Designing a minibinder against phosphopantetheinyl transferase

The target was a phosphopantetheinyl transferase from Eubacteriales.

Target sequence: MSTEYMINRCLESINRAYRFEFHVVDMREKDLNLLSVLSDRELEHLDTLKIEKNRIQWVSGRYSVKSALFKYKQDRGVMMDLSCIDVLKNDDSSPYIVQYPDLYVSITHSYPYCIGLVSDNKIGIDLERTSGQKESLIKHFYTLEEQQYLDVFKGKDDYWKQAMILWTRKEAISKLFKLGMRMSFNRLCTLKDTVEKDNYSICLKSFICGEFALSVAAAY

Starting binder sequence: MTREELKAKLPEVLEKLAKNEPLTEEDKEIIREAVRQGIVSQYEVFEHAPDENEDVDELIDELIKELE

A model of the two together, with the target as the first chain:
């Protein structure tokens, strides 16, 4: 069973309850060159990107969000020309849809995958590899309670799976609030599936999909 | 220091960090100002650093505390 299939199954298991549509892109696939879905403004930005990795991520991010938007609108009986839709970045680097300012958007890249979400609720998503992480990540960016929890797994195969579940939860929350690293991750405990922050109740759902940890955050 | 001056100097300082070369106090101040002005995040500084350097660890902790 492929990792892409597992990601799709996991997101499908919660997208109704968490109220989002999504699309997963494998950035290795050649059909990522479908420039016909890009608006003029998105093509203009693409022309400013000189590194192939950044170009692929831009196109994949726009495609994933537009595919999710298409599903979202199709369920409501609305057909649309995706090349007329602008998925751009705010000054804080958070993505948004110019034509649908009431919709929330979240994008995550972890090679080779890109995932875009669209929702009428505040949402965030993060996908990260469970290997190749610096040991010092834990001491700098995790709460003491989280560090104590992780100590139970020291020397076990699941240590970095558990650590990266917590990390992807923090990242998903930061995207939901459009704060990024302006949040103090070492003061944000994500051990519980519900987090209270800034007068929101944030629900968290996490998965291990092959070599990846995946988390979705939604506000109620 | 202006935002343009920081952007011009920062790549050399980050390269020193990545090579685990000793940072001068001027180097550290360039990093602090770049984080304060939003040019880089404390996580991006962390990512450039080699693992297990006590001087860099102290700088990272300082940058994180400034969010408070």
């Amino acid at each position: 069973m492929s990792t892409e299939y597992m990601i799709n199954r996991c997101l499908e298991s919660i997208n109704r309850a968490y109220r989002f549509e999504f699309h997963v892109v494998d950035m290795r696939e050649k059909d990522l060159n479908l420039l016909s879905v890009l608006s003029d403004r998105e093509l203009e930005h693409l022309d400013t990107l000189k590194i192939e990795k950044n170009r692929i991520q831009w196109v994949s991010g726009r495609y994933s969000v537009k595919s999710a938007l298409f599903k979202y609108k199709q369920d409501r009986g609305v057909m649309m020309d995706l090349s007329c839709i602008d998925v751009l970045k705010n000054d804080d680097s958070s993505p948004y849809i110019v034509q649908y300012p009431d919709l929330y958007v979240s994008i995550t890249h972890s090679y080779p995958y890109c995932i875009g979400l669209v929702s009428d609720n505040k949402i965030g998503i993060d996908l990260e590899r469970t290997s190749g992480q610096k040991e010092s990540l834990i001491k700098h960016f995790y709460t003491l309670e989280e560090q104590q929890y992780l100590d139970v797994f020291k020397g076990k195969d699941d240590y970095w799976k558990q650590a990266m579940i917590l990390w992807t939860r923090k990242e998903a929350i930061s995207k939901l609030f459009k704060l990024g690293m302006r949040m103090s991750f070492n003061r944000l405990c994500t051990l519980k599936d519900t987090v209270e922050k800034d007068n929101y109740s944030i629900c968290l759902k996490s998965f291990i999909c092959g070599e990846f940890a995946l988390s979705v955050a939604a506000a109620y | 220091m202006t935002r343009e001056e920081l952007k011009a100097k920062l790549p050399e300082v980050l390269e020193k960090l990545a090579k685990n070369e000793p940072l001068t106090e001027e180097d550290k101040e360039i990093i602090r100002e770049a984080v304060r002005q939003g040019i880089v995040s404390q996580y991006e500084v962390f990512e450039h650093a080699p693992d297990e350097n006590e001087d860099v660890d102290e700088l990272i902790d300082e940058l994180i505390k400034e969010l408070e």

Every structure and binding effect described here was computed rather than measured.

The first step put Y43N and F46A into the binder, and the prediction frankly looked like a large setback. In the binder's third helix, Tyr43 had rested against target Phe141, Trp167 and Met181, and Phe46 against target Lys134, Ser136, Leu137, His140 and Phe141. The variant could not be placed reliably, probably because removing both rings took away too much nonpolar surface. The starting design remained the parent sequence.

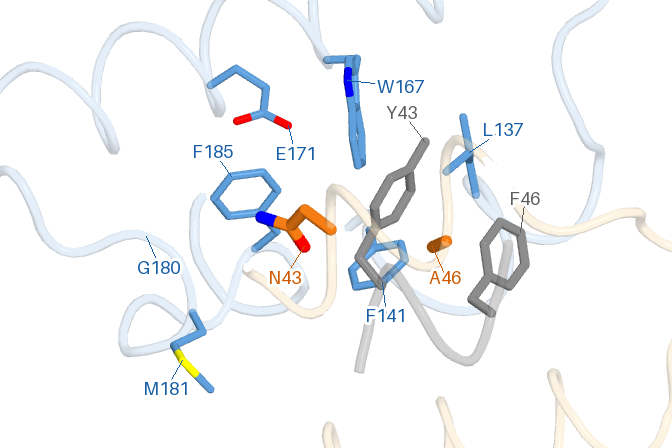
Y43N and F46A, with old side chains gray, new ones orange and target residues, including Leu137, Phe141, Trp167 and Met181, blue. Here and below, any dashes link polar atoms that lie close in one sampled model; the text counts only contacts that most of the models share.

E47K with D51R tightened the predicted hold, and both entered the parent sequence. Binder residue 47 lost its backbone hydrogen bond to target Lys134, and loop residue 51 gave up bonds to target Glu135 and Ser136. Binder Glu52 took over contacts with target Lys134 and the Glu135 backbone, but this exchange did not clearly explain the gain.

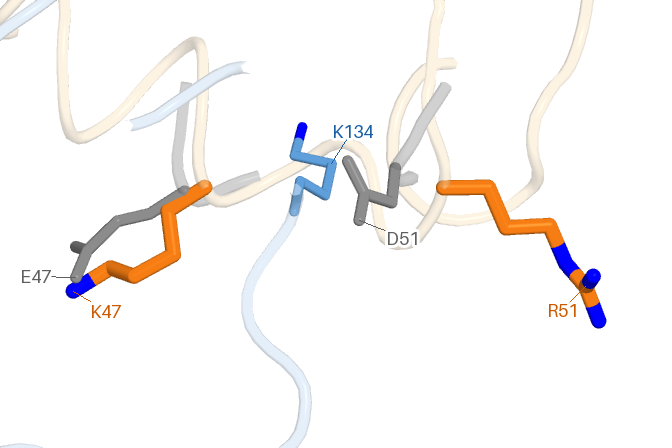
E47K and D51R near target Lys134, with the old binder laid onto the new pose.

In the modelled complex, the Q42S and I60Q variant bound far less favorably than the parent sequence. Binder Gln42 had leaned on target Phe141, and Ile60, in the binder's fourth helix, on target His140 and Phe141. No dependable arrangement emerged, perhaps because a shorter side chain and a more polar one covered those rings poorly.

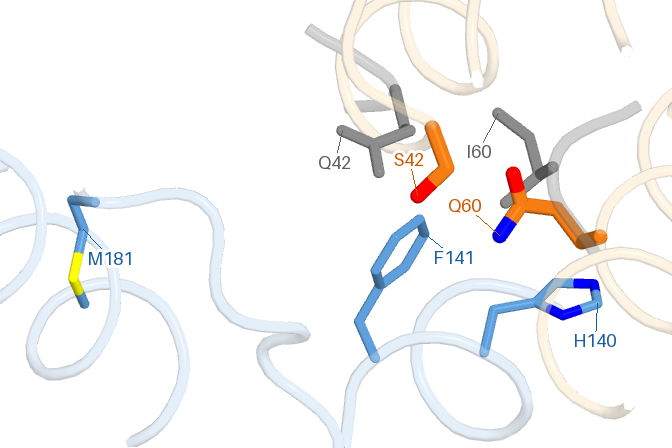
Q42S and I60Q with target His140, Phe141 and Met181.

According to the prediction, F46V with I64A made the binder worse at holding the target. Its Val46 kept the backbone hydrogen bond to target Lys134 but packed against only Phe141, while its Ala64 no longer reached target His140. Both replacements were nonpolar, suggesting that size mattered too.

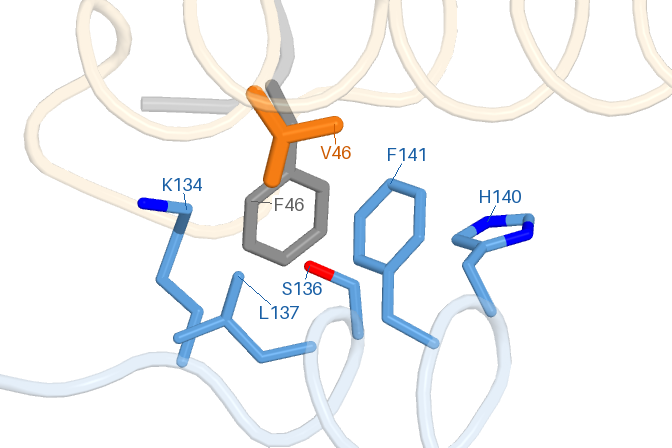
F46V with target Lys134, Ser136, Leu137, His140 and Phe141.

The S41A and Y43R substitutions boosted predicted affinity and were carried forward. Binder residue 41 lay against target Met181 either way. The binder's Tyr43 had touched target Leu137 and Trp167, whereas its Arg43 ran along target Phe141, Trp167 and Phe185, formed a salt bridge with Glu171, and hydrogen-bonded to Ser174 and the Gly180 backbone. Arginine plausibly suited a site offering aromatic walls for its stem and oxygens for its charged tip.

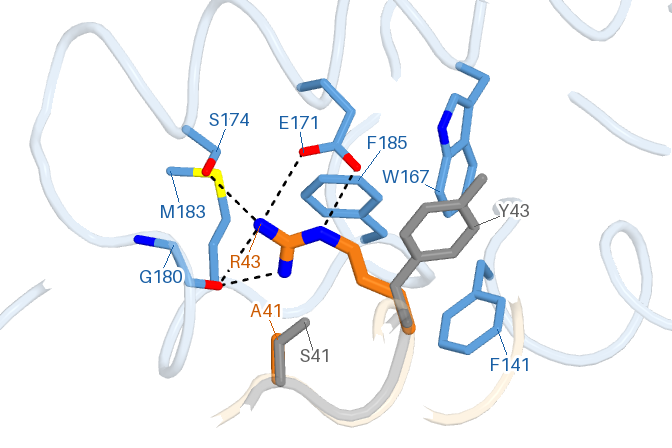
S41A and Y43R with target Phe141, Trp167, Glu171, Ser174, Gly180 and Phe185.

Q42I, tried alone, looked like an improvement in the prediction and was kept. The binder's glutamine had by then only grazed target Phe141 and Met181, while isoleucine settled against Phe141. A branched hydrocarbon was probably a better partner for that ring than an amide.

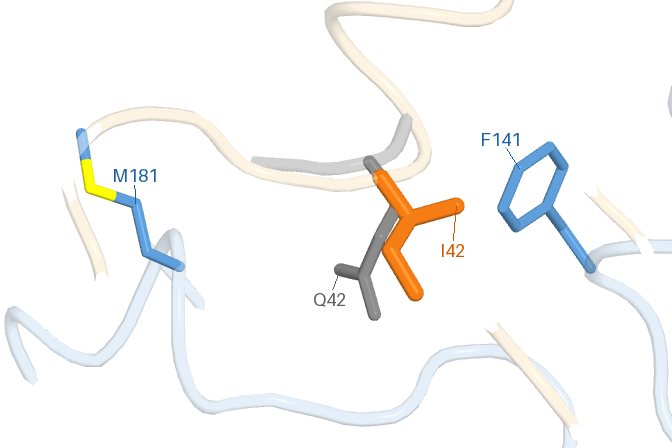
Q42I beside target Phe141 and Met181.

A41S with F46H left the computed hold looser than that of the parent sequence. Binder Ser41 still met target Met181. Binder His46 gained a hydrogen bond to target Ser136 but stopped packing against it and His140, so the smaller, more polar ring may have filled the site less well.

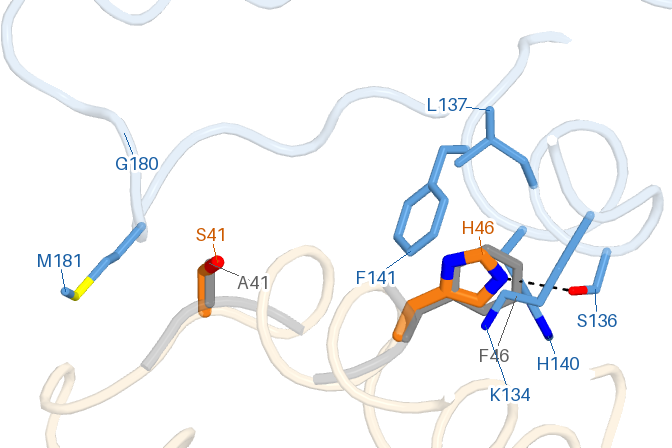
A41S and F46H with target Ser136, Leu137, His140, Phe141 and Met181.

The next step combined R51E and D55E, and the modelled variant bound more favorably, becoming the parent sequence. Binder residue 51 only brushed target Lys134 before and after, and binder residue 55, in the fourth helix, had no lasting target contact in either form. A negative charge near that lysine may have helped, but the contacts did not account for the result.

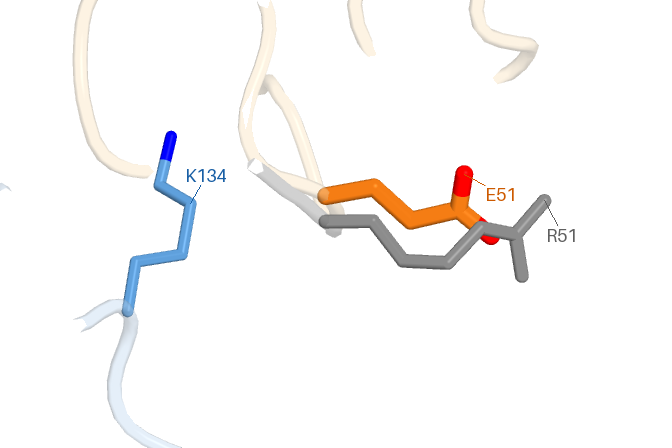
R51E near target Lys134.

R43Y was predicted to make the binder far worse at holding the target. Tyrosine retained the packing and the hydrogen bond to target Ser174, but lost the salt bridge to Glu171 and the bond to the Gly180 backbone. Binder Lys47 paired with target Glu171 instead, without making up the loss. This reversal isolated the arginine's value and pointed to its charged tip as the likely reason.

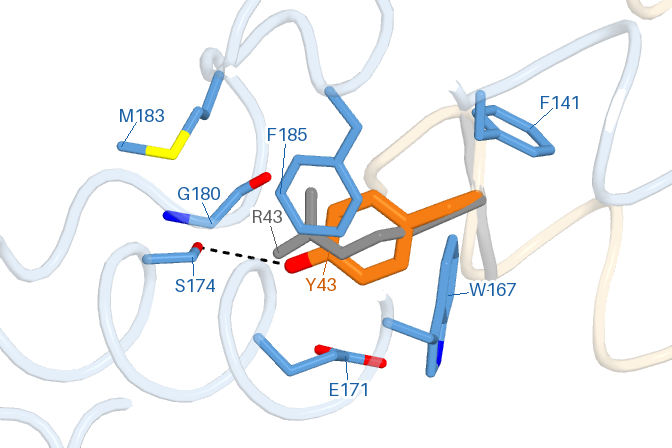
R43Y with target Phe141, Trp167, Glu171, Ser174, Gly180 and Phe185.

The I39W substitution compromised predicted affinity. Both residues at this binder loop position merely skimmed target Met181, so the larger ring added no packing, and the contacts left the loss unexplained.

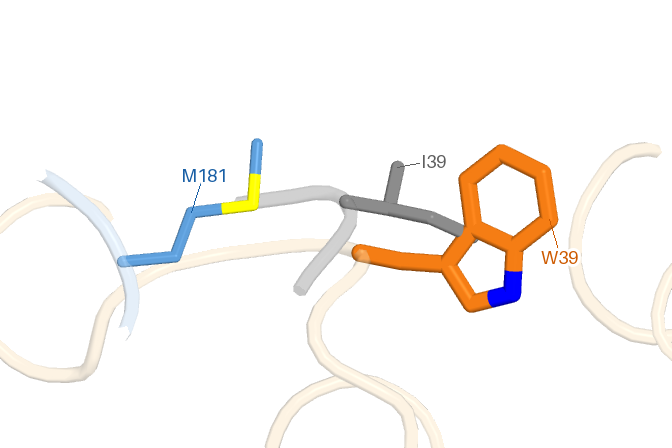
I39W near target Met181.

Q37N with I42V looked like a wash in the prediction, and the parent sequence stayed. Residue 37, in the binder's second helix, remained at the edge of target Arg182. Binder Val42 still rested on target Phe141, apparently doing much the same job as isoleucine.

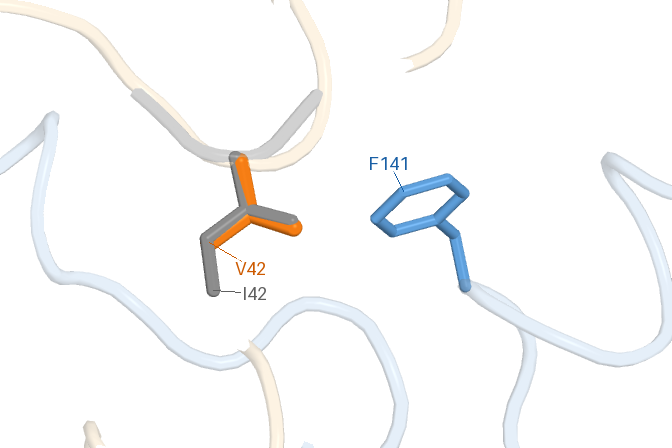
I42V beside target Phe141.

Q37R left the predicted hold about as it was and was not kept. Like glutamine, arginine scarcely reached target Arg182, presumably too peripheral a contact for the like charges to matter.

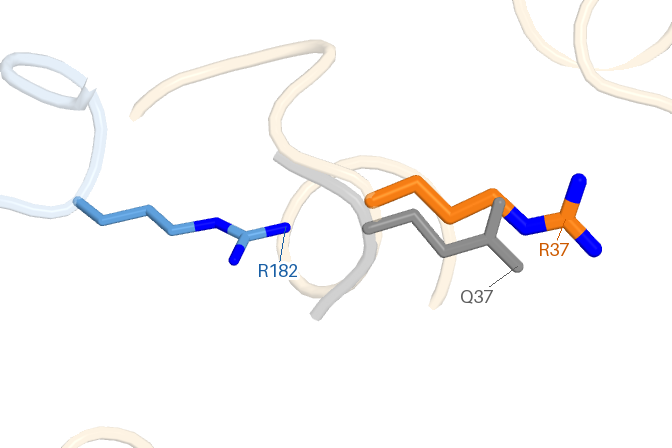
Q37R near target Arg182.

With G38A and I60Y, the modelled binder bound far less favorably. Its loop residue 38 lost faint contacts with target Met181 and Arg182. Its residue 60 left target His140 to lie against Lys134 and hydrogen-bond to Ser136 and the Leu137 backbone. The whole binder sat differently, suggesting that the earlier arrangement could not accommodate one or both larger residues.

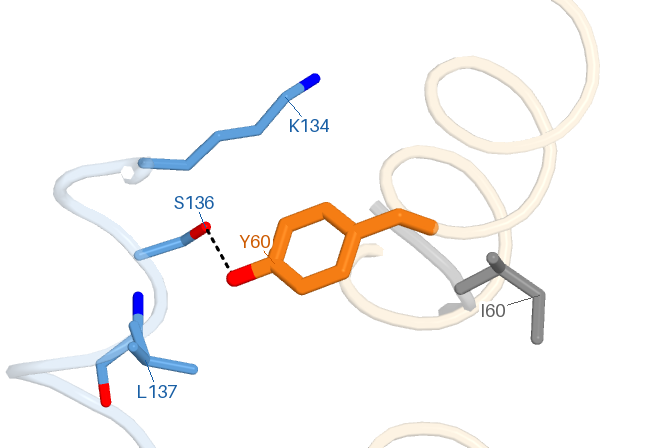
I60Y with target Lys134, Ser136 and Leu137, the old binder laid onto the new pose.

I42L with F46D made the binder much worse at gripping the target, according to the prediction. Binder Leu42 stayed on target Phe141. Binder Asp46 gained a salt bridge to target Lys134 and hydrogen bonds to Ser136 and His140, but packed against Phe141 alone. Elsewhere, binder Glu52 lost its hydrogen bonds and binder Glu44 came close to the like charge of target Glu171. The new polar contacts probably could not repay the lost packing and the cost of stripping water from a carboxylate.

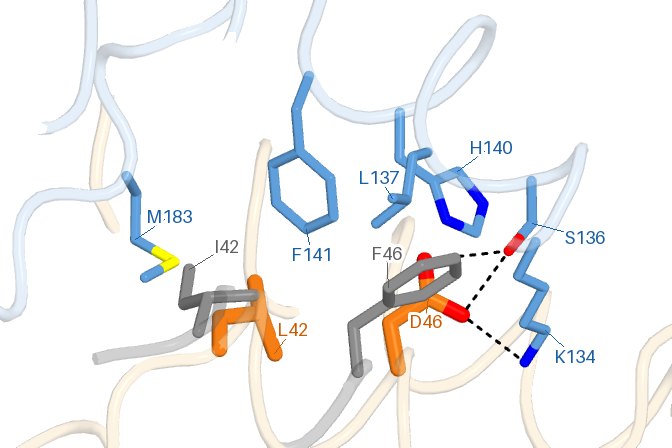
I42L and F46D with target Lys134, Ser136, Leu137, His140 and Phe141.

The Q37W and A49D substitutions severely reduced predicted affinity. Binder Gln37 had hardly met target Arg182, while Ala49, in a binder loop, had bonded through its backbone to target Lys134. Aspartate may have disturbed that close approach, but with no trustworthy placement of the variant, the tryptophan could not be excluded as the cause.

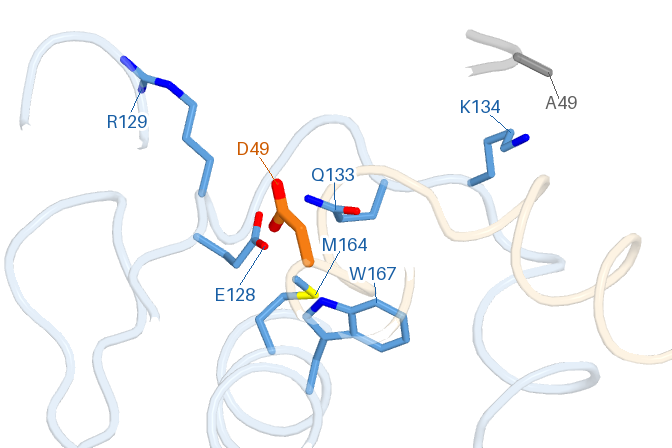
A49D with target Glu128, Gln133, Lys134 and Trp167, the variant laid onto the earlier design's pose.

F46Y with E51D looked like a long way backward in the prediction. Binder Tyr46 kept all the phenylalanine's contacts and added hydrogen bonds to target Ser136 and the Leu137 backbone, while binder residue 51 still only grazed target Lys134. These contacts did not explain the loss. Burying a hydroxyl may have been costly, or the shorter acid may have contributed.

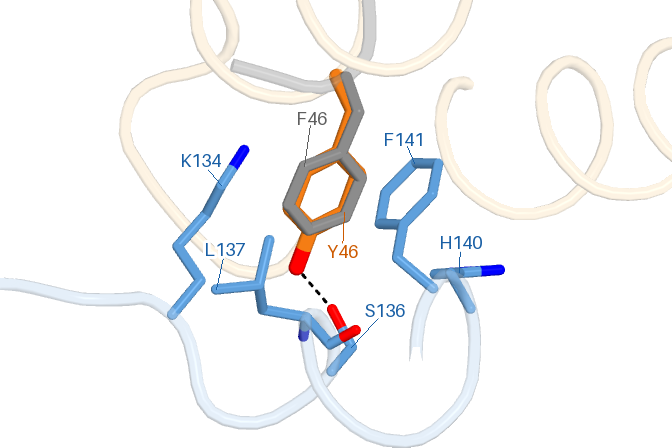
F46Y with target Lys134, Ser136, Leu137, His140 and Phe141.

F46K with I60F left the computed hold far looser. Binder Lys46 kept only the contact with target Phe141, binder Phe60 lost touch with target His140, and binder Glu52 shed its hydrogen bonds. A flexible, charged chain was probably a poor stand-in for the ring, and the extra bulk at position 60 found no steady partner.

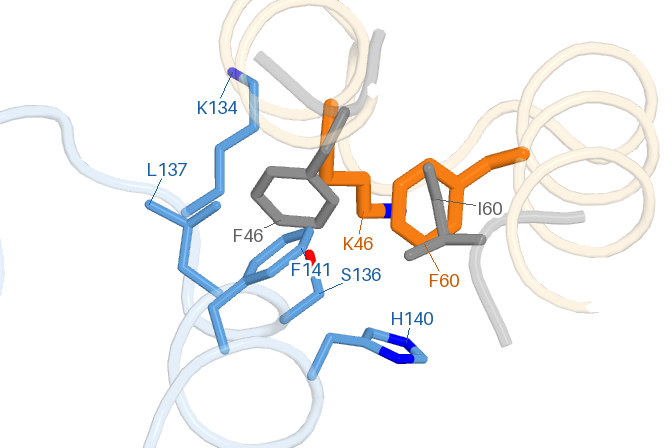
F46K and I60F with target Lys134, Ser136, Leu137, His140 and Phe141.

The I42L and D57E variant bound less favorably than the parent sequence in the model. Leucine preserved the contact with target Phe141. In the binder's fourth helix, Glu57 kept a hydrogen bond to target His140 and added one to Ser136, but lost the aspartate's salt bridge to Lys139 and its packing against His140. The extra methylene may have carried the charge out of position.

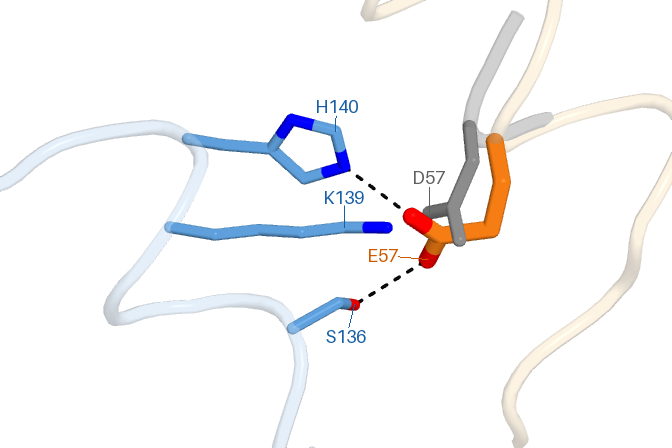
D57E with target Ser136, Lys139 and His140.

The best design differed from the start by S41A, Q42I, Y43R, E47K, D51E and D55E. It was predicted to bind far better, with a confidently modelled interface.

Final binder sequence: MTREELKAKLPEVLEKLAKNEPLTEEDKEIIREAVRQGIVAIREVFKHAPEENEEVDELIDELIKELE

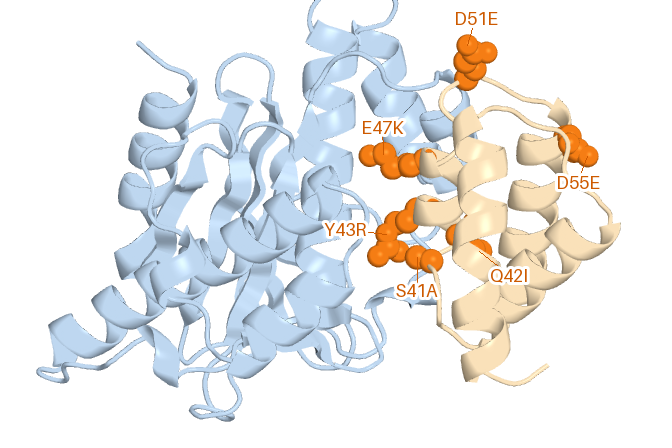
The final complex, with the target pale blue, the binder pale orange and side chains that differ from the start as orange spheres.

The predictions favored a binder that covered target His140 and Phe141 with well-fitted nonpolar side chains and reached target Glu171 with a positive charge. Single substitutions supported arginine over tyrosine at binder position 43 and isoleucine over glutamine at 42, where valine also seemed acceptable. Phenylalanine was favored at binder position 46 and isoleucine at 60 and 64. Every variant that replaced one of these fared worse, though each carried a second substitution.

Around that core, the favored binder paired its Asp57 with target Lys139, its Lys47 with target Glu128, and its Arg3 and Lys7 with target Asp91. Hydrogen bonds joined its Asp61 to target His140, its Glu52 to target Glu135 and Ser136, and its Ala49 backbone to target Lys134. It also kept Ala41 against target Met181, along with the glutamates introduced together at 51 and 55.

The predictions argued against shrinking the core, making its nonpolar positions polar for the sake of extra hydrogen bonds, or adding aromatic bulk at binder positions 39 and 60. They offered no gain from the changes tried at the peripheral position 37.